# Shaping a minibinder against a MerR family regulator

The surface this binder covers is mostly helical, a stretch of leucines, isoleucines and aromatic rings bordered by charged side chains. It belongs to a MerR family transcriptional regulator from Bacillaceae, possibly a single domain of that protein. The binder is a helical miniprotein of 83 residues.

Target sequence: MHYYTKSQLAKKCNMPESTLHNRLDDFSEYFSPIEVNNQLYYKERDTYKLRVIQGMRTTKPAHSTSEIRKVLKEINKDFKKLDELEQFLNKIK

Starting binder: KKDKKLDKEEKEKFKELRENKGMLLYIEYLLDELDKFEEELKKIPIDDELKKEMLKEIKEMKKEVKKYEREVDEADEDDEDEE

Predicted structure:
Amino acid sequence: MHYYTKSQLAKKCNMPESTLHNRLDDFSEYFSPIEVNNQLYYKERDTYKLRVIQGMRTTKPAHSTSEIRKVLKEINKDFKKLDELEQFLNKIK
Amino acid sequence: KKDKKLDKEEKEKFKELRENKGMLLYIEYLLDELDKFEEELKKIPIDDELKKEMLKEIKEMKKEVKKYEREVDEADEDDEDEE
């Protein structure tokens, strides 16, 4: 239910908007924003992905794109499991 | 047993990710969400066998997430969380 524009995500991640834009572009396949009236909205939980990306880019040495993609894939797998649990719980309530 | 060499690589990989502040926040979020689902599930009047299976799945996910914490905390402290 909590969805955010890029600008709002940047504030939540404490990240410059230009940096956030680049991270979303570089790793776009790991985000599934919704489009409403030609505006993209991202989930609140996408902030965790963005913070992980930023942290992996700022380590010494920085993590490669391939390593970051592997982690994002695992994060998305975990989030999918959470969604499946939530959907099931909503059905049986 | 799974590949021992892969276990060591997995531990090293997770240790590096654990030093990532974003990863720490992510782990905490996962554990909090799983705890919320567990509490909600306990309140729902459903078939006991189904409830048990769902709780088992939540428990397994919590175990996997806690594996990250345990490996970073260090090799042989003790099993306090496994009590």
């Amino acid at each position: 239910m909590h969805y955010y524009t890029k600008s709002q995500l940047a504030k939540k991640c404490n990240m410059p908007e230009s940096t956030l834009h680049n991270r979303l572009d570089d790793f776009s396949e790991y985000f599934s924003p919704i489009e409403v009236n030609n505006q993209l909205y991202y989930k609140e939980r996408d902030t965790y992905k963005l913070r992980v990306i930023q942290g992996m880019r700022t380590t010494k040495p920085a993590h490669s794109t391939s390593e970051i993609r592997k982690v994002l894939k695992e994060i998305n797998k975990d989030f999918k499991k959470l969604d499946e649990l939530e959907q099931f719980l909503n059905k049986i309530k | 047993k799974k590949d021992k060499k892969l276990d060591k690589e997995e531990k090293e990989k997770f240790k590096e990710l654990r030093e990532n502040k974003g990863m720490l926040l992510y782990i905490e979020y996962l554990l909090d969400e799983l705890d919320k689902f567990e509490e909600e599930l306990k309140k729902i009047p459903i078939d006991d066998e189904l409830k048990k299976e769902m709780l088992k799945e939540i428990k397994e996910m919590k175990k996997e997430v806690k594996k990250y914490e345990r490996e970073v905390d260090e090799a042989d402290e003790d099993d306090e969380d496994e009590e």

All structures here are computed, and every effect on binding is an estimate that no experiment has checked.

Binder helix 2 supplies most of the initial contacts, running from target V52 and Y48 past F79 and L82 to L89 and K93. Helix 3 lies alongside, against target K81, L85 and F88. Each variant is built on the incumbent, the best design so far, and compared with it. Mutations always refer to the binder.

## 1. L17V and L25V

Binder L17, in a loop, touches target M56, while L25 in helix 2 rests against target Y48 and R51. Shortening both to valine is predicted to be neutral. V17 has no lasting contact, V25 reaches only Y48, and binder Y26 also loses Y48. These contacts appear dispensable, but the incumbent stays.

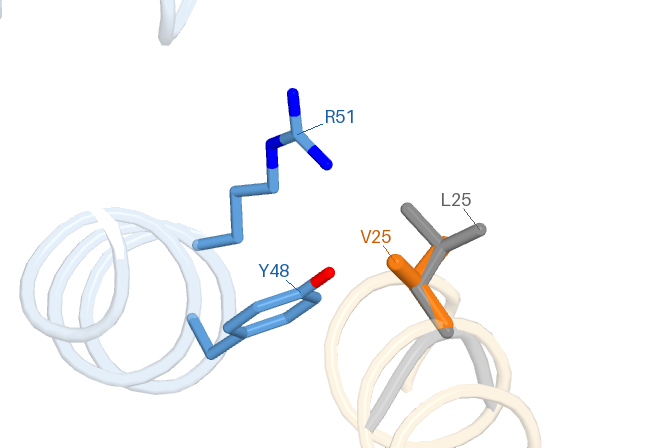
L25V beside target Y48 and R51, with the old side chain in gray, the new one in orange and target residues in blue. Only one of the repeated predictions is pictured each time, with dashes for its possible hydrogen bonds; the description keeps to bonds found in a majority of the models.

## 2. E16D and L41K

Binder E16, in helix 1, has no persistent target contact, and L41 in helix 2 leans on target L89. The pair is predicted to be strongly deleterious, and no reliable bound arrangement emerges. A charge among nonpolar side chains is a plausible cause, although aspartate could also weaken helix 1.

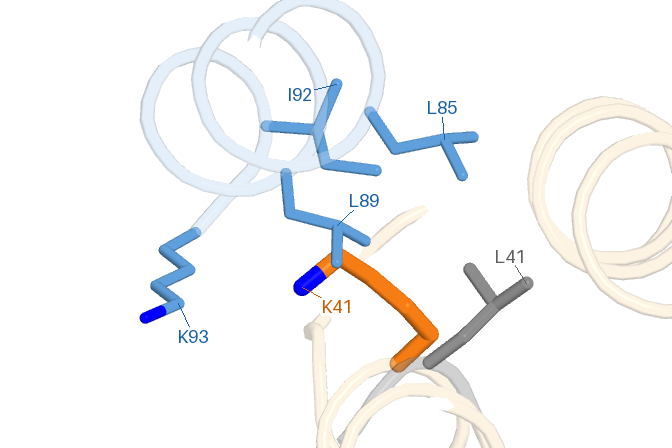
L41K laid onto the incumbent's pose, near target L85, L89, I92 and K93.

## 3. M54L

In helix 3, binder M54 meets the ring of target F88. The prediction for leucine is neutral. It keeps the same contact, suggesting that either nonpolar side chain serves, and the mutation is not retained.

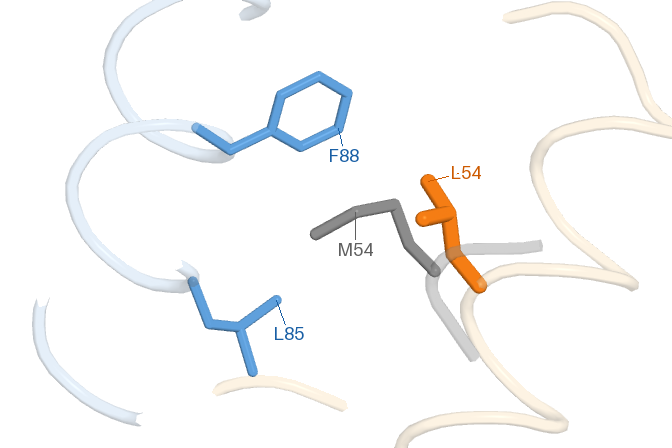
M54L with target L85 and F88.

## 4. L30Y and L41S

Binder L30, midway along helix 2, contacts target D78, F79 and L82, and L41 contacts target L89. Together the mutations are predicted to be neutral, so the incumbent stands.

The binder, however, sits differently. Y30 now lies against target L82, L85, E86 and L89 and hydrogen bonds to E86, while S41 hydrogen bonds to target Y48. This result therefore says little about whether the original arrangement tolerates either mutation.

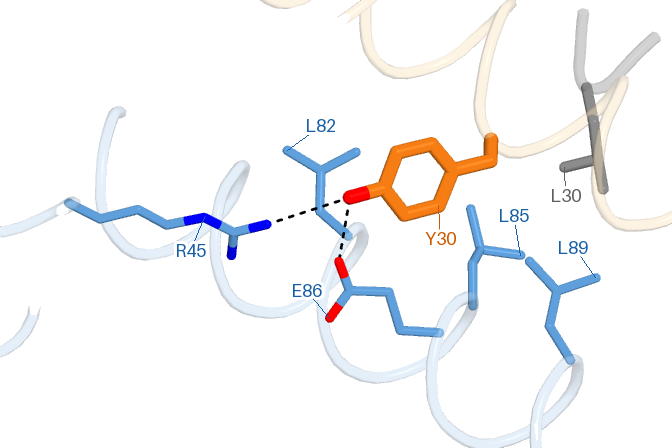
L30Y with the old binder laid onto the new pose, showing target R45, L82, L85, E86 and L89.

## 5. L6K and M54L

Binder L6, in helix 1, makes no regular contact with the target, and M54 touches target F88. Again the predicted effect is neutral. K6 stays clear of the interface and L54 holds on to F88, leaving the contacts much as before. Neither mutation is kept.

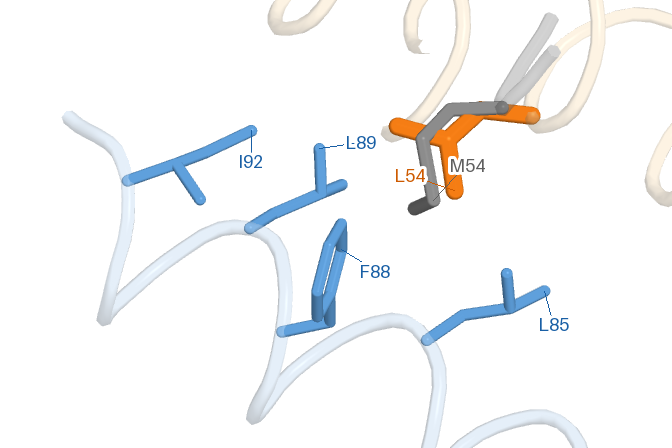
M54L among target L85, F88, L89 and I92.

## 6. E33Q and E40L

Both glutamates lie in binder helix 2, where E33 rests against target L82 and E40 forms a salt bridge with target K93. Removing the two charges is predicted to be highly deleterious. The model cannot place the binder with confidence. Leucine cannot form the salt bridge, which may explain the loss, but E33Q could contribute too.

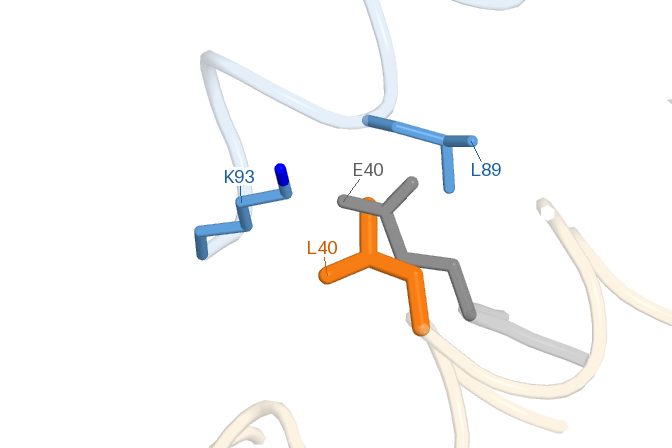
E40L overlaid on the incumbent's pose, next to target L89 and K93.

## 7. M54L and E80A

The mutation of binder M54, the partner of target F88, is now paired with one at E80, a helix 4 residue without stable target contacts. This variant is predicted to be neutral and is set aside. L54 still meets F88, and A80 gains no partner, consistent with a position outside the interface.

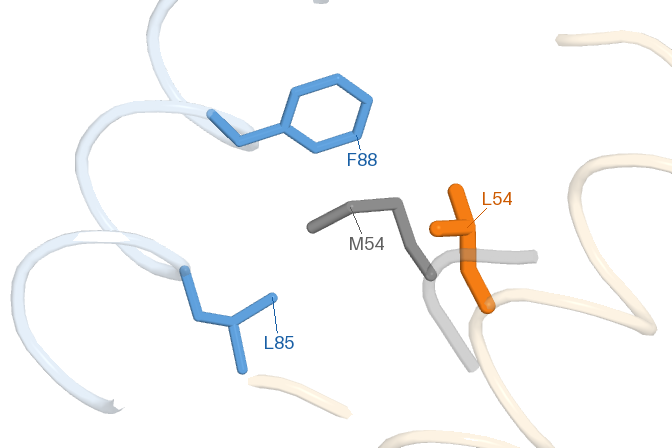
M54L alongside target L85 and F88.

## 8. G22F

Binder G22, early in helix 2, only grazes target R51 and V52. Adding a phenyl ring is predicted to be neutral. F22 contacts target R51, V52 and G55, but binder L25 loses target Y48. The gain and loss may cancel, and glycine stays in the incumbent.

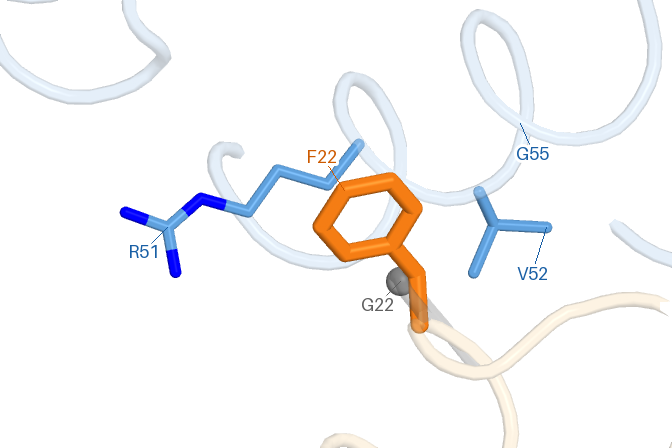
G22F facing target R51, V52 and G55.

## 9. L30F and L34F

Binder L30 touches target D78, F79 and L82, and L34, one turn along, also touches L82. Enlarging both is predicted to be deleterious, with no dependable docking. Two rings may crowd the space around L82, though their separate effects are unknown.

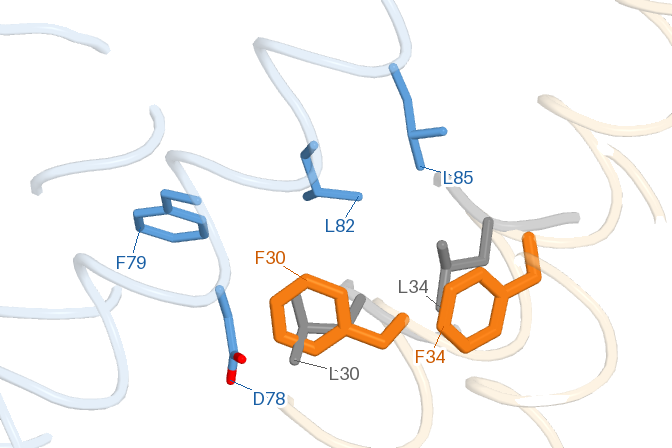
L30F and L34F laid onto the incumbent's pose, with target D78, F79, L82 and L85.

## 10. E16I and Y29S

Binder E16 lacks a regular partner, whereas Y29 in helix 2 lies against target Y48 and F79. A strongly deleterious effect is predicted, and the binder's placement becomes uncertain. Serine probably cannot replace the broad aromatic surface. Still, both variants that alter E16 fare badly, so a role for that residue cannot be excluded.

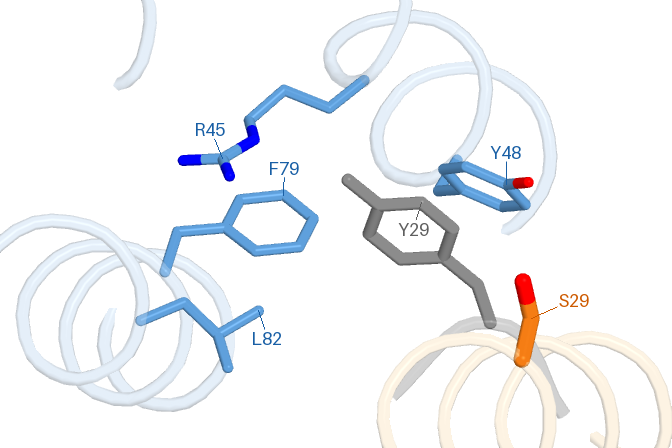
Y29S superimposed on the incumbent's pose, near target R45, Y48, F79 and L82.

## 11. L34N

Binder L34 contacts target L82. Asparagine, similar in size but polar, is predicted to be severely deleterious, yielding no convincing complex. This mutation comes alone, so the effect is its own. An amide likely pays to shed water against a leucine that offers no side-chain hydrogen bond, and it may also destabilize the binder's helix.

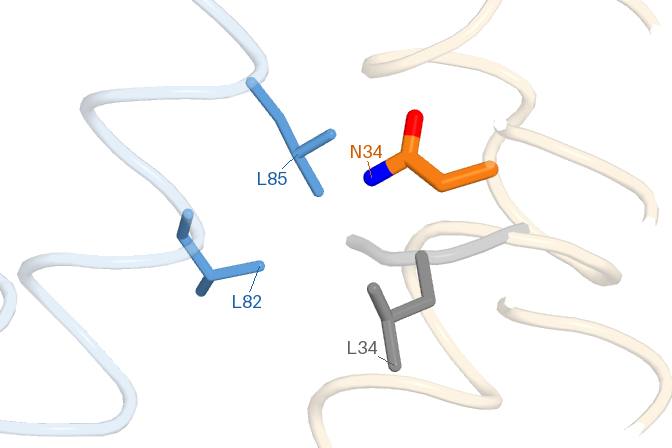
L34N laid onto the incumbent's pose, beside target L82 and L85.

## 12. L41F

Binder L41 sits against target L89. Although phenylalanine keeps the position nonpolar, it is predicted to be strongly deleterious, and no trustworthy pose results. Shape seems to matter here as well as hydrophobicity. Of the replacements tried, only serine appears in a neutral variant, and that one docks differently.

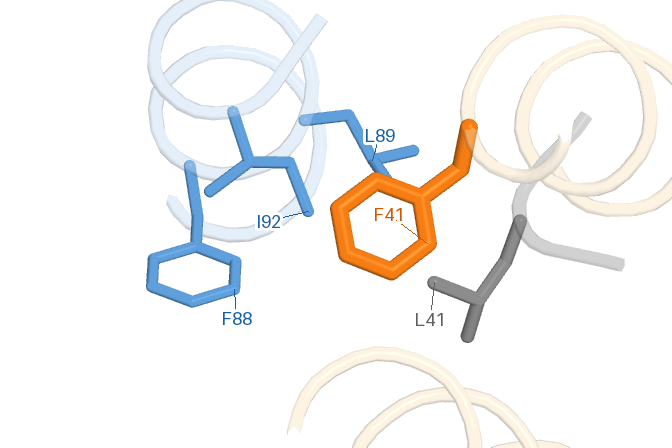
L41F overlaid on the incumbent's pose, with target F88, L89 and I92.

## 13. M61F

Binder M61, in helix 3, touches target K81 and L82. Phenylalanine here is predicted to be beneficial, and the variant becomes the incumbent. The ring contacts target D78, K81 and L85. A flat, rigid side chain probably covers the leucine and the carbon portions of the charged residues better than flexible methionine can.

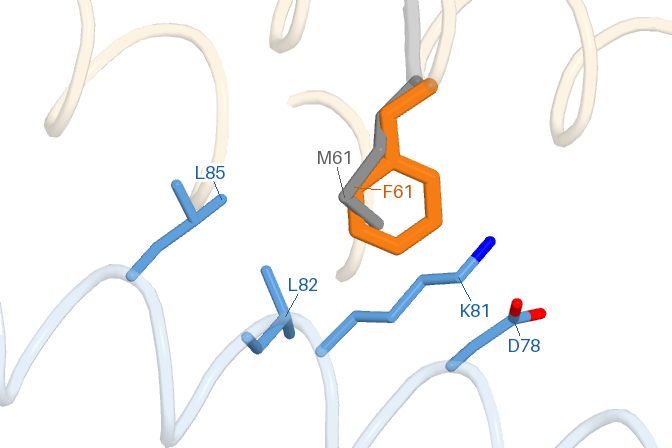
M61F among target D78, K81, L82 and L85.

## 14. G22A and L50D

On the M61F background, binder G22 brushes target R51 and V52, and L50 in helix 3 has no lasting target contact. The combination is predicted to be beneficial, and both mutations are carried forward.

A22 settles against R51 and V52, and D50 touches target F88. Binder E19 now meets target G55 and M56 and hydrogen bonds to H63. Meanwhile, binder L25 loses target R51, I46 loses target I92, and Y29 loses a hydrogen bond to target R45. Alanine may steady the helix and fill a small gap without the bulk of phenylalanine, but the credit cannot be divided between the two mutations.

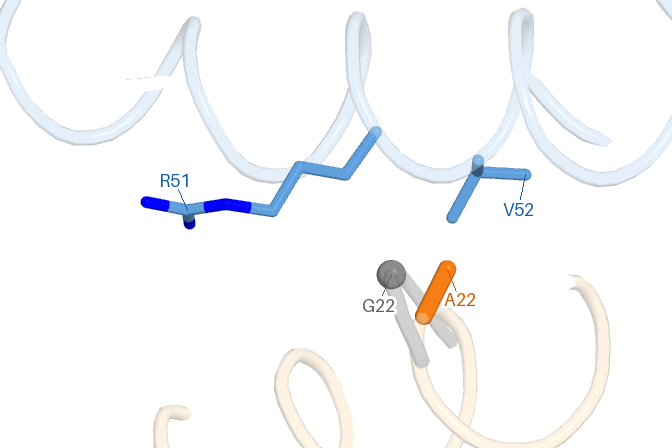
G22A next to target R51 and V52.

## 15. M23Q and I58L

Binder M23 in helix 2 contacts target V52, and I58 in helix 3 contacts target L85. The predicted outcome is neutral, leaving the incumbent in place. Q23 only skims V52, L58 has no consistent partner, and binder L30 loses target F79. The contacts do not explain why these losses cost so little.

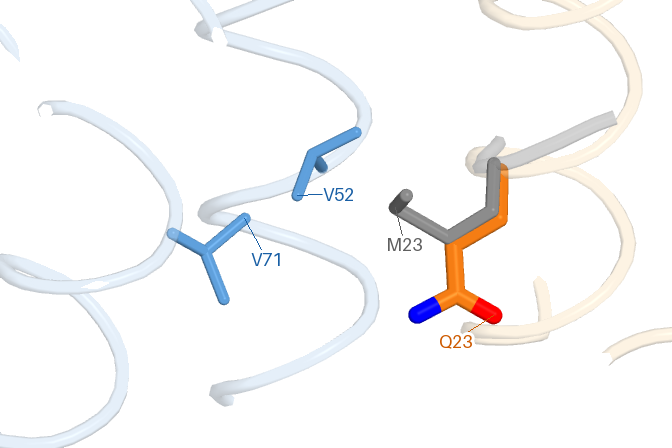
M23Q with target V52 and V71.

## 16. E40R

In the incumbent, binder E40 touches target L89 and pairs with target K93. Reversing its charge is predicted to be deleterious. The binder adopts another pose, in which R40 forms a salt bridge with target D78. Arginine would be repelled by K93, and both replacements tried here remove the acid, so that original pairing likely helps hold the binder in position.

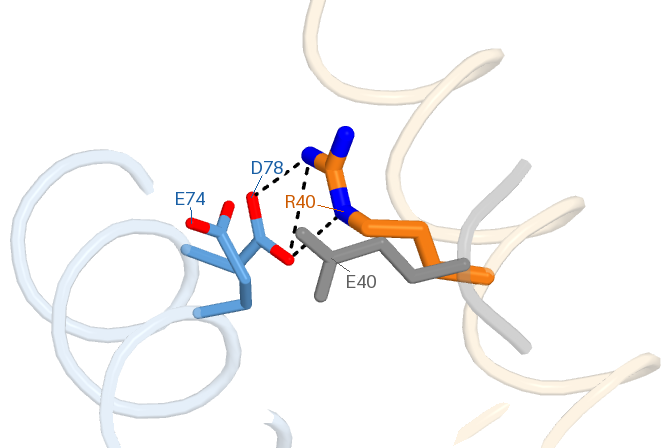
E40R with the old binder laid onto the new pose, showing target E74 and D78.

## 17. Y26L and D35N

In helix 2, binder Y26 contacts target Y48, I75 and F79 and hydrogen bonds to D78, while D35 has no regular partner. These mutations together are predicted to be beneficial, and both are kept.

L26 retains I75 and F79, and N35 remains off the interface. Binder K67 gains a salt bridge with target D78, Y68 a hydrogen bond to the backbone of target E74, and the L17 backbone one to target T58. Contacts fade between binder L30 and target D78, E40 and L89, and D50 and F88. The smaller leucine may let helix 3 approach and take over D78, though D35N could share the credit.

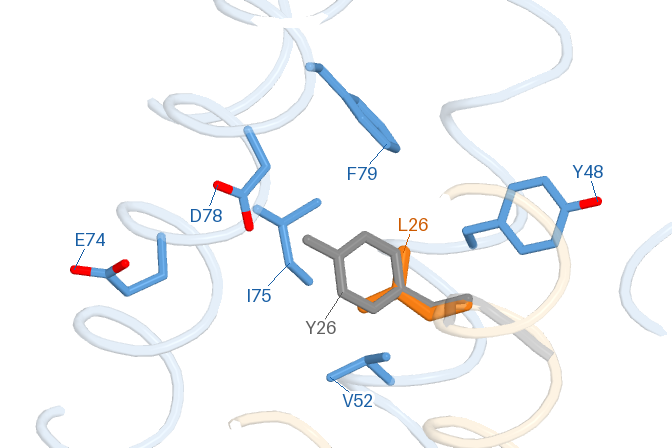
Y26L surrounded by target Y48, V52, E74, I75, D78 and F79.

## What this target wants

The best design carries G22A, Y26L, D35N, L50D and M61F. It is predicted to bind far better than the starting binder, with a confidently modeled interface.

Final binder: KKDKKLDKEEKEKFKELRENKAMLLLIEYLLDELNKFEEELKKIPIDDEDKKEMLKEIKEFKKEVKKYEREVDEADEDDEDEE

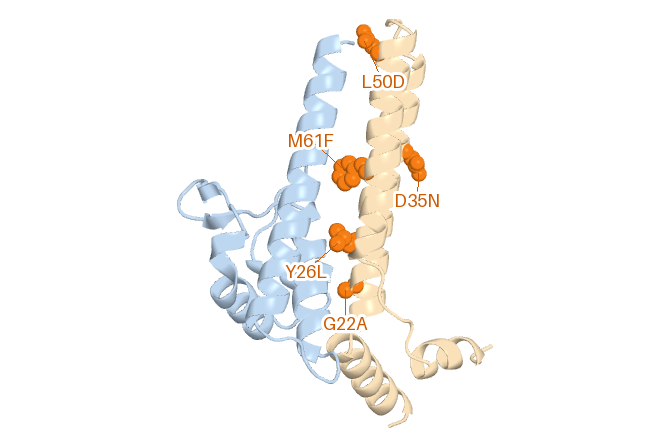
The final complex, with the target in pale blue, the binder in pale orange and the side chains that differ from the start as orange spheres.

The predictions favor a continuous nonpolar face on binder helix 2: L26 and Y29 against target F79, L30 and L34 around target L82, and F37 and L41 toward target L89. F37 is never mutated, so its importance is inferred from contacts alone. Leucine is favored at 34 and 41, while phenylalanine suits 61, beside target D78 and K81. Either methionine or leucine serves at 54, against target F88. Alanine at 22 and leucine at 26 are supported only as parts of paired changes.

Around this core, the models favor complementary charges: binder E40 opposite target K93, E64 opposite K81, and K67 opposite E74 and D78. They argue against a polar residue at 34, a ring at 41, rings at both 30 and 34, and a positive charge at 40. With less certainty, they also discourage shrinking Y29, placing a charge at 41 or altering E16.